Mutations at the interface of a minibinder with UPF0235 protein HZY74_05580

The target was UPF0235 protein HZY74_05580 from Caulobacteraceae: MSDHARLHVRLTPGAAHDRIDGWDVDADGRDILKCRVRAKPIEGQANAALIALLSQALKVRKADVVIARGDQSRSKAVEVEGLSLDDIHSRLTDL

The starting design was an 86-residue helical minibinder: SPERDPQIAAILAMLISNAEADPELQREAFELHRIFARGEYPDEREALRRLRSLLKGVFALRGEASVLASFGWSDVALIRRVLAGQ

Backbone model:
């Protein structure tokens, strides 16, 4: 059976590069993943770029990466099918 | 179909985000995402009908141009074929 994980992401759109910046801790003490994308913060373009960035970095299909909450917010809840949160930490450490 | 299911599932992943403001639409998007991601629909014609209805609902919620702006041209082409019943 496949795992899944809920990942909290802070997205910076309009950046010079698509990049996963690393982990941080938000004001509530929850781990967050900081990401940046070149795509402008124009309706959905930054979200599509985030899905592509995460799917490539985690080696999962785009369909396995779902933005469940925060469509129009830089703070997003992202669900990843097929990986546990520990799997995500492990794969991103190799970057 | 197996050829289109992965692309449809990726489109649905984006539609879940677009449907956030309407919980009933978002629940349908999640359900269809699960169905197409697995390719496990007993009736593909009914699954595609539900997808067409979902697309129309999301277009009504967000505006067609706004929704389509989040997709590349090959995804837009598939969306339009699905809307046309193809």
């Amino acid at each position: 059976m496949s795992d899944h994980a809920r990942l909290h992401v802070r997205l910076t759109p309009g950046a010079a590069h698509d990049r996963i910046d690393g982990w941080d801790v938000d004001a509530d003490g929850r781990d967050i993943l900081k990401c940046r994308v070149r795509a402008k913060p124009i309706e959905g373009q930054a979200n599509a770029a985030l899905i592509a960035l995460l799917s490539q970095a985690l080696k999962v299909r785009k369909a396995d990466v779902v933005i469940a909450r925060g469509d129009q917010s830089r703070s997003k809840a992202v669900e990843v099918e097929g990986l546990s949160l520990d799997d995500i930490h492990s794969r991103l450490t190799d970057l | 179909s197996p050829e289109r299911d992965p692309q449809i599932a990726a489109i649905l992943a984006m539609l879940i985000s677009n449907a956030e403001a309407d919980p009933e639409l978002q629940r349908e998007a999640f359900e269809l995402h699960r169905i197409f991601a697995r390719g496990e629909y007993p009736d593909e014609r009914e699954a595609l009908r539900r997808l067409r209805s979902l697309l129309k609902g999301v277009f009504a919620l967000r505006g067609e141009a706004s929704v389509l702006a989040s997709f590349g041209w090959s995804d837009v082409a598939l969306i339009r074929r699905v809307l046309a019943g193809q």

The site centred on target strand V65 to R69, flanked by R61 to D64 on one side and the loop G70 to Q72 on the other. It extended to target E43 and G44, the helical residues N47, A48 and I51, and E79, E81 and G82. Every structure and binding effect described here was computed rather than measured. Each design was made from, and compared with, the best so far, called the template. Mutated positions always belong to the binder.

1. The mutation S to L at position 17 replaced a serine that lay against target I67 and D71 and hydrogen-bonded to D71. The design ranked far worse and could not be placed reliably on the target. Leucine cannot form that side-chain bond and was probably too bulky.

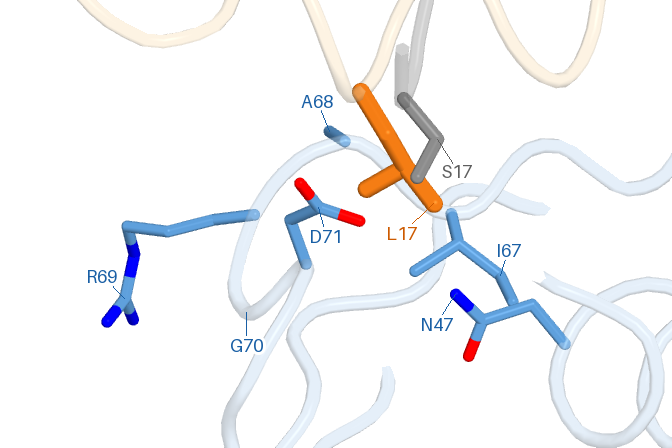
S to L at position 17, with the old side chain gray, the new one orange and target residues, including I67 and D71, blue. Dashes in these pictures mark polar contacts in a single prediction; the text counts only contacts that most of the models share.

2. A to D at position 10 altered a helix 1 residue resting on target K62 and A63. This design ranked far worse, with no dependable binding arrangement. Partly burying a carboxylate may have cost more than the nearby lysine could repay.

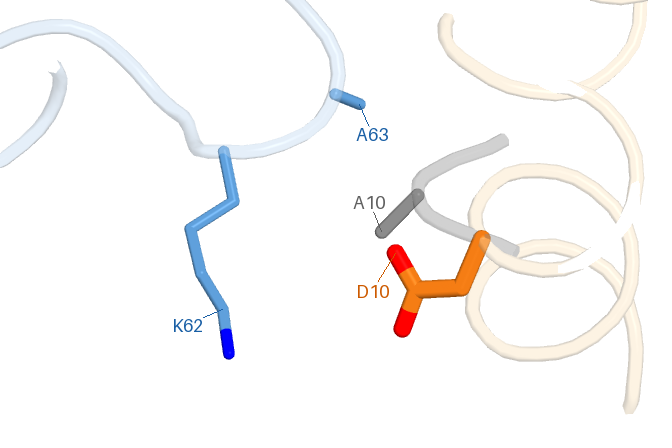
A to D at position 10, beside target K62 and A63.

3. In helix 2, A to R at position 37 lengthened a side chain that had only grazed target R61. The design ranked far better and became the template. R37 formed a salt bridge with target D64 and lay against target E81, which apparently outweighed the like charge of target R61 nearby.

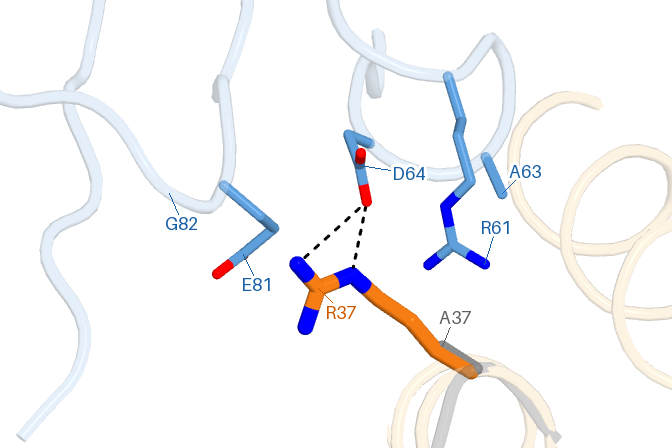
A to R at position 37, with target R61, D64 and E81.

4. E to D at position 20 shortened a loop residue that leaned on target R69 and hydrogen-bonded to the backbone of target G70 and D71. The result ranked far worse, and its placement was uncertain. Since the charge was kept, the backbone bonds probably required glutamate's reach.

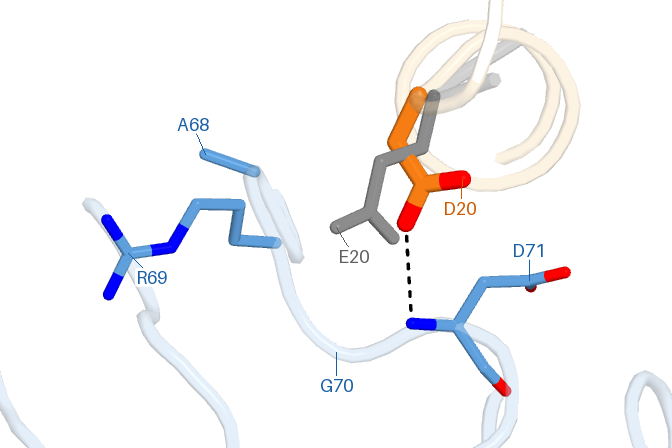
E to D at position 20, with target R69, G70 and D71.

5. A to S at position 13 was combined with I to R at position 16. A13 had brushed target K62, A63, V65 and V66, while I16 sat on V66. The pair ranked far worse and gave no trustworthy complex. Added polarity beside the valines was a plausible cause, though neither mutation was isolated.

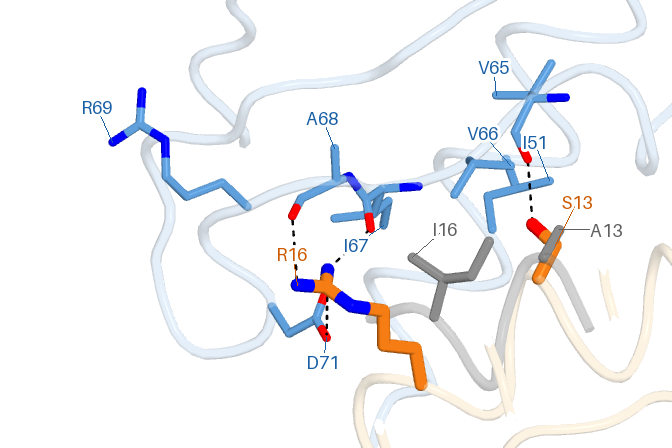
A to S at position 13 and I to R at position 16, along target V65 to R69.

6. P to N at position 6 came with N to M at position 18; the old residues had lightly touched target A63 and D71, respectively. The design ranked better, and both mutations entered the template. N6 hydrogen-bonded to target R61, while M18 stayed at the fringe of D71. The new bond, the removal of proline or methionine's preference for helices could each have contributed.

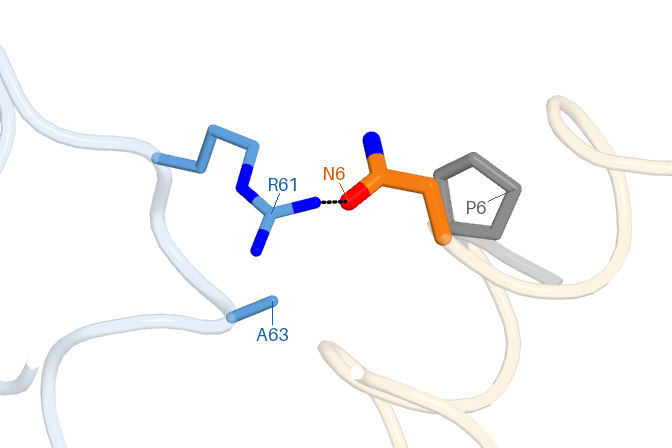
P to N at position 6, near target R61 and A63.

7. A to L at position 9 enlarged a residue in glancing contact with target A63. It ranked far worse, leaving the binding geometry unresolved. The light contact may have marked a close approach with little spare room.

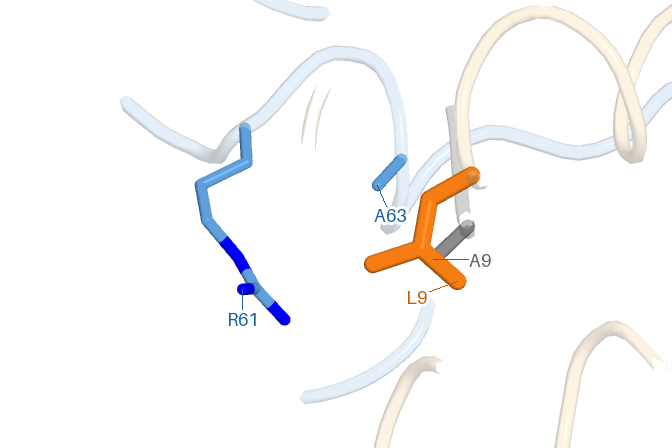
A to L at position 9, near target R61 and A63.

8. S to K at position 17 and F to I at position 30 replaced the serine bonded to target D71 and a ring covering target V66 and A68. Together they ranked far worse, and no reliable complex emerged. Lysine might have complemented D71 in charge but was probably too long, although this pair alone could not assign the loss.

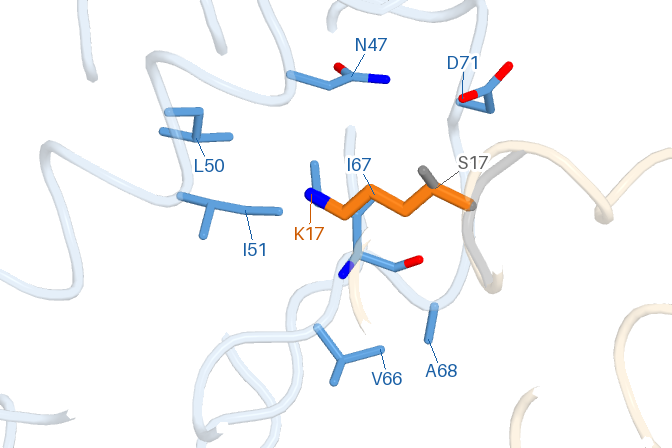
S to K at position 17, overlaid on the earlier design's pose, with target N47, I67 and D71.

9. I to F at position 16 put an aromatic ring where isoleucine had met target V66. The design ranked far worse. F16 reached target V66 and A68, and binder S66 met target E43, but binder F30 lost its packing and binder Q26 lost its bond to the target A68 backbone. The ring seemed to displace helix 2 from the strand.

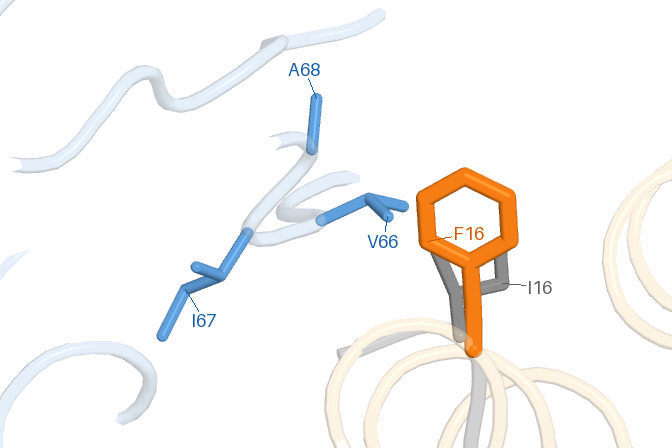
I to F at position 16, with target V66, I67 and A68.

10. M to E at position 14 changed a side chain lying across target A48 and I51. This ranked worse than the template. E14 kept A48 but lost I51, and binder E20 no longer packed against target D71. A charged group probably suited this nonpolar patch less well.

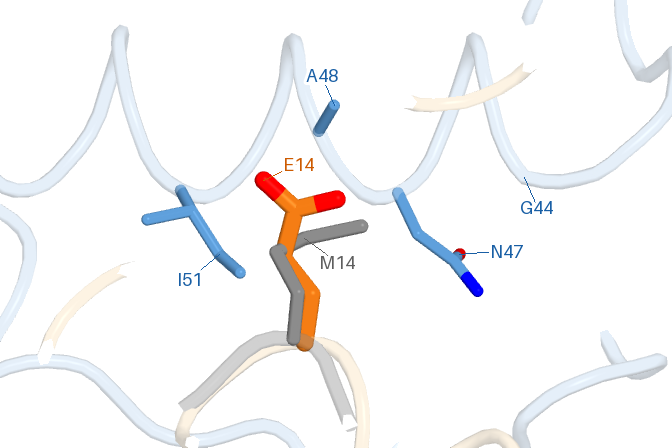
M to E at position 14, with target A48 and I51.

11. A to I at position 13 accompanied F to L at position 30. The alanine had skimmed target K62, V65 and V66, and the ring had covered target V66 and A68. The combination ranked far worse and could not be docked with confidence. Crowding at position 13 was plausible, but inseparable from the loss of the ring.

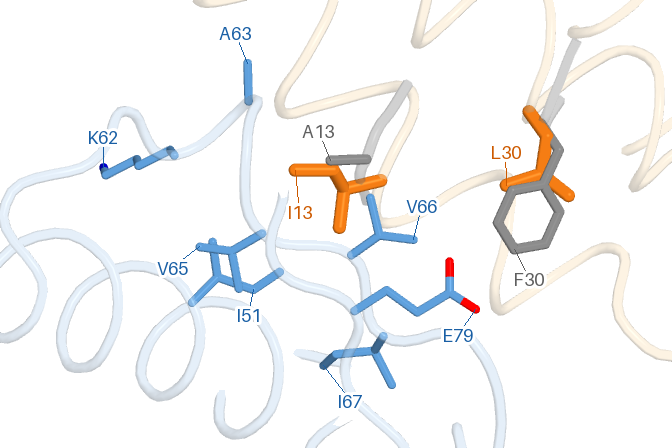
A to I at position 13 and F to L at position 30, with target K62, V65 and V66.

12. M to R at position 14 and S to N at position 17 changed the residues facing target A48 and I51, and target I67 and D71, respectively. The design ranked far worse. Both new side chains kept those neighbours, but N17 hydrogen-bonded to target N47 instead of D71. That exchange, the charge on a nonpolar patch, or both may have been responsible.

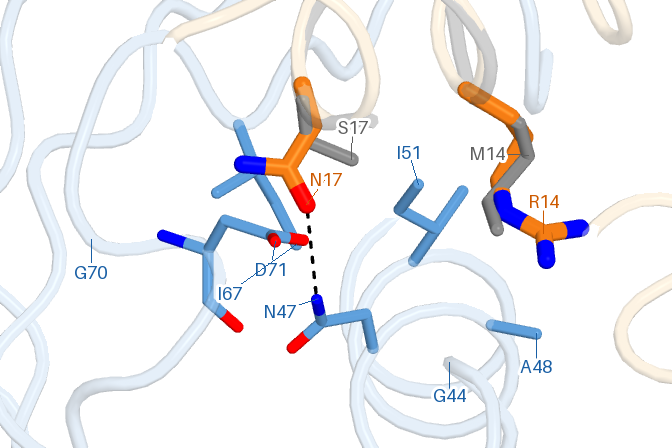
M to R at position 14 and S to N at position 17, with target N47, A48, I51, I67 and D71.

13. A to Y at position 10 introduced a large ring where alanine had contacted target K62 and A63. Ranking better, this design became the template. Y10 kept both contacts and reached target I51, although binder E20 lost its packing against target D71. The added nonpolar contact probably helped, suggesting that aspartate had suffered here from charge rather than size.

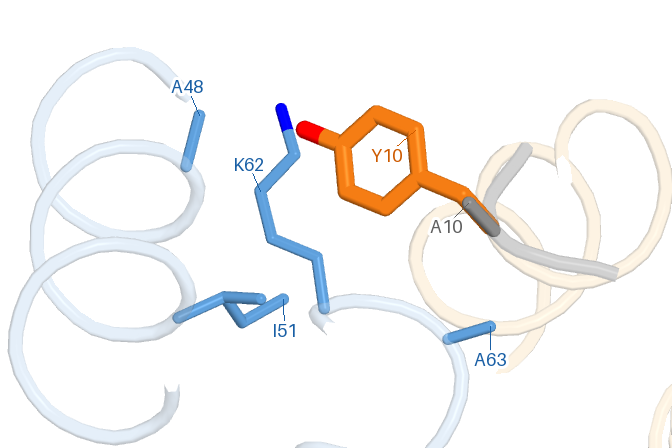
A to Y at position 10, with target I51, K62 and A63.

14. A to I at position 9 placed a branched side chain where alanine had just reached target A63. The design ranked far worse. I9 pressed on A63, but binder M14 lost target I51 and binder F30 lost target V66. As with leucine, extra bulk here seemed to wedge the surfaces apart.

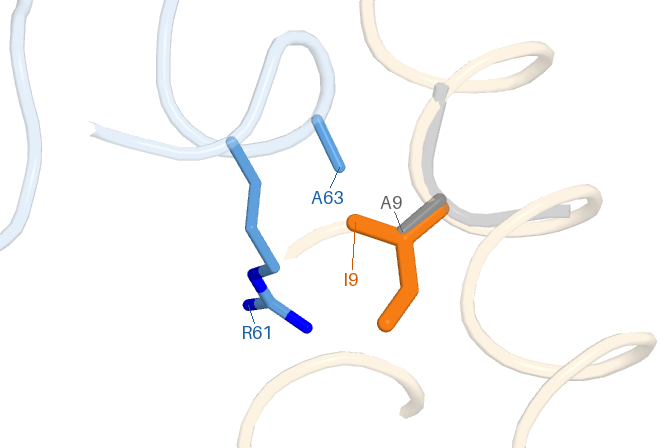
A to I at position 9, near target R61 and A63.

15. N to D at position 6 and R to K at position 62 altered a hydrogen-bond partner of target R61 and a salt-bridge partner of target D71. The ranking was about the same, so the template was kept. D6 formed a salt bridge with R61, and binder K62 preserved the one with D71. The substitutes appeared roughly equivalent, though opposing effects could have cancelled.

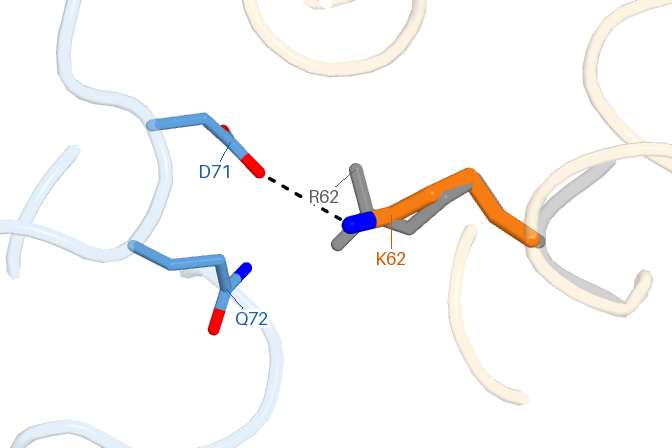
R to K at position 62, with target D71 and Q72.

16. F to I at position 30, on its own, removed the ring from target V66 and A68. The design ranked about level with the template and was not carried forward. I30 made no lasting target contact, so the ring's packing appeared dispensable. This pointed to lysine as the likelier problem in design 8, albeit on an earlier template.

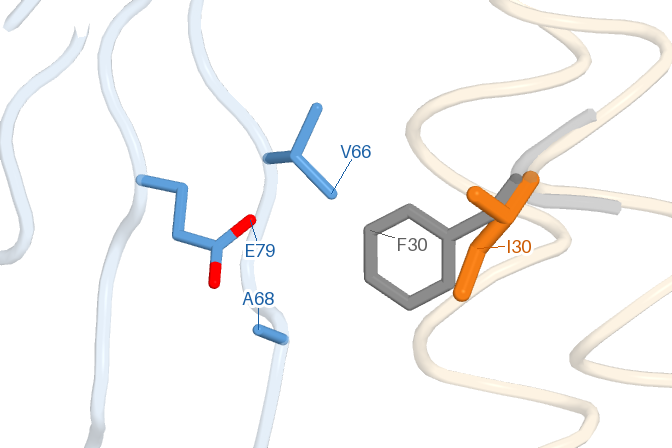
F to I at position 30, with target V66, A68 and E79.

17. S to N at position 17, alone, replaced the serine that touched target I67 and hydrogen-bonded to target D71. It ranked worse. N17 still contacted both, and binder E20 regained its packing against D71, but the serine's hydrogen bond was gone. A small hydroxyl group probably fitted this spot better than an amide.

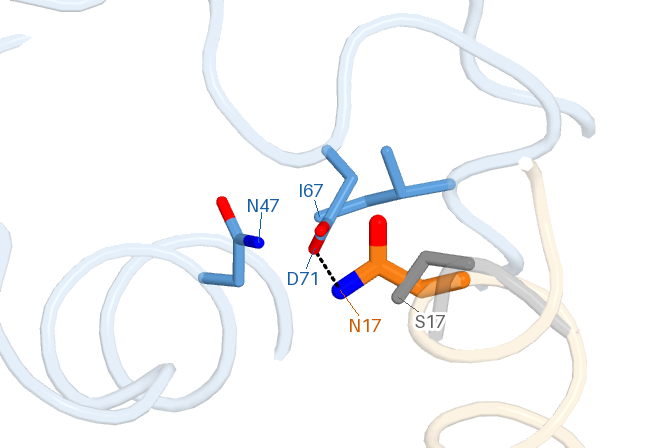
S to N at position 17, with target N47, I67 and D71.

18. N to S at position 6 shortened the side chain bonded to target R61. The ranking hardly moved, and the template stood. S6 only brushed target R61 and A63, suggesting that the hydrogen bond mattered little and that the gain in design 6 had another source.

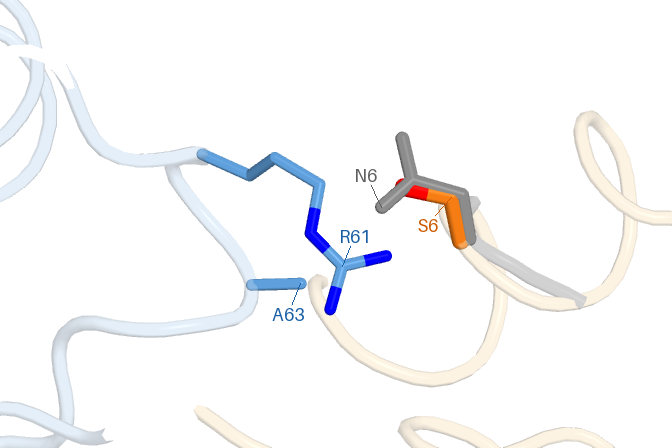
N to S at position 6, near target R61 and A63.

19. M to E at position 14 was paired with S to N at position 17, replacing the methionine on target A48 and I51 and the serine bonded to target D71. The design ranked far worse and had no reliable placement. Each mutation had ranked worse alone, and weakening neighbouring contacts together probably compounded the losses.

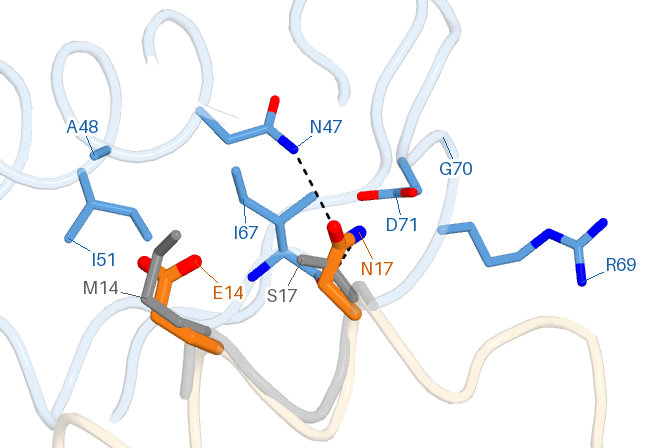
M to E at position 14 and S to N at position 17, with target A48, I51, I67 and D71.

The best overall was design 13, which ranked far better than the start and had a confidently predicted interface. It carried P to N at position 6, A to Y at position 10, N to M at position 18 and A to R at position 37.

Its sequence was: SPERDNQIAYILAMLISMAEADPELQREAFELHRIFRRGEYPDEREALRRLRSLLKGVFALRGEASVLASFGWSDVALIRRVLAGQ

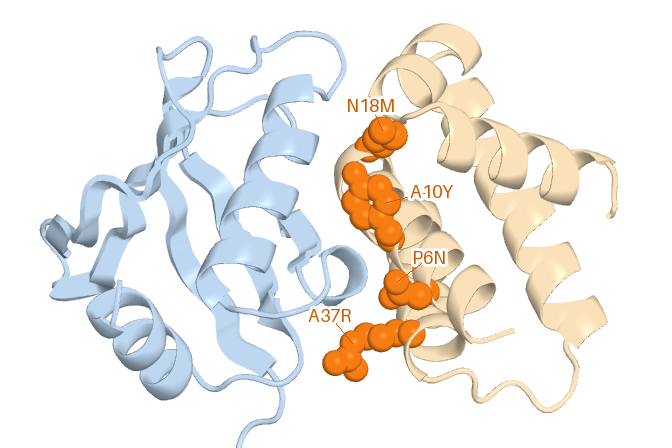
The final complex, with the target pale blue, the binder pale orange and side chains differing from the start as orange spheres.

The predictions favored a binder that covered the target's nonpolar surface with helix 1: Y10 and M14 around target I51, and the aliphatic I16 on target V66. At the target's G70 and D71 loop, they favored polar groups of particular reach, the small hydroxyl of S17 and the long carboxylate of E20. Positive charge suited position 37, opposite target D64 and E81, and position 62, where either R or K paired with target D71. Binder Q26 and H33 supplied hydrogen bonds to the target backbone but were never varied, while positions 6 and 30 tolerated some change.

The predictions disfavored bulk at position 9, acidic residues at 10 and 14, an aromatic ring at 16, larger residues at 17 and a shorter acid at 20. Alanine remained the safest choice at position 13, although its replacements were tested only alongside other mutations. Larger side chains were favored where they reached new target surface while leaving the main existing contacts in place.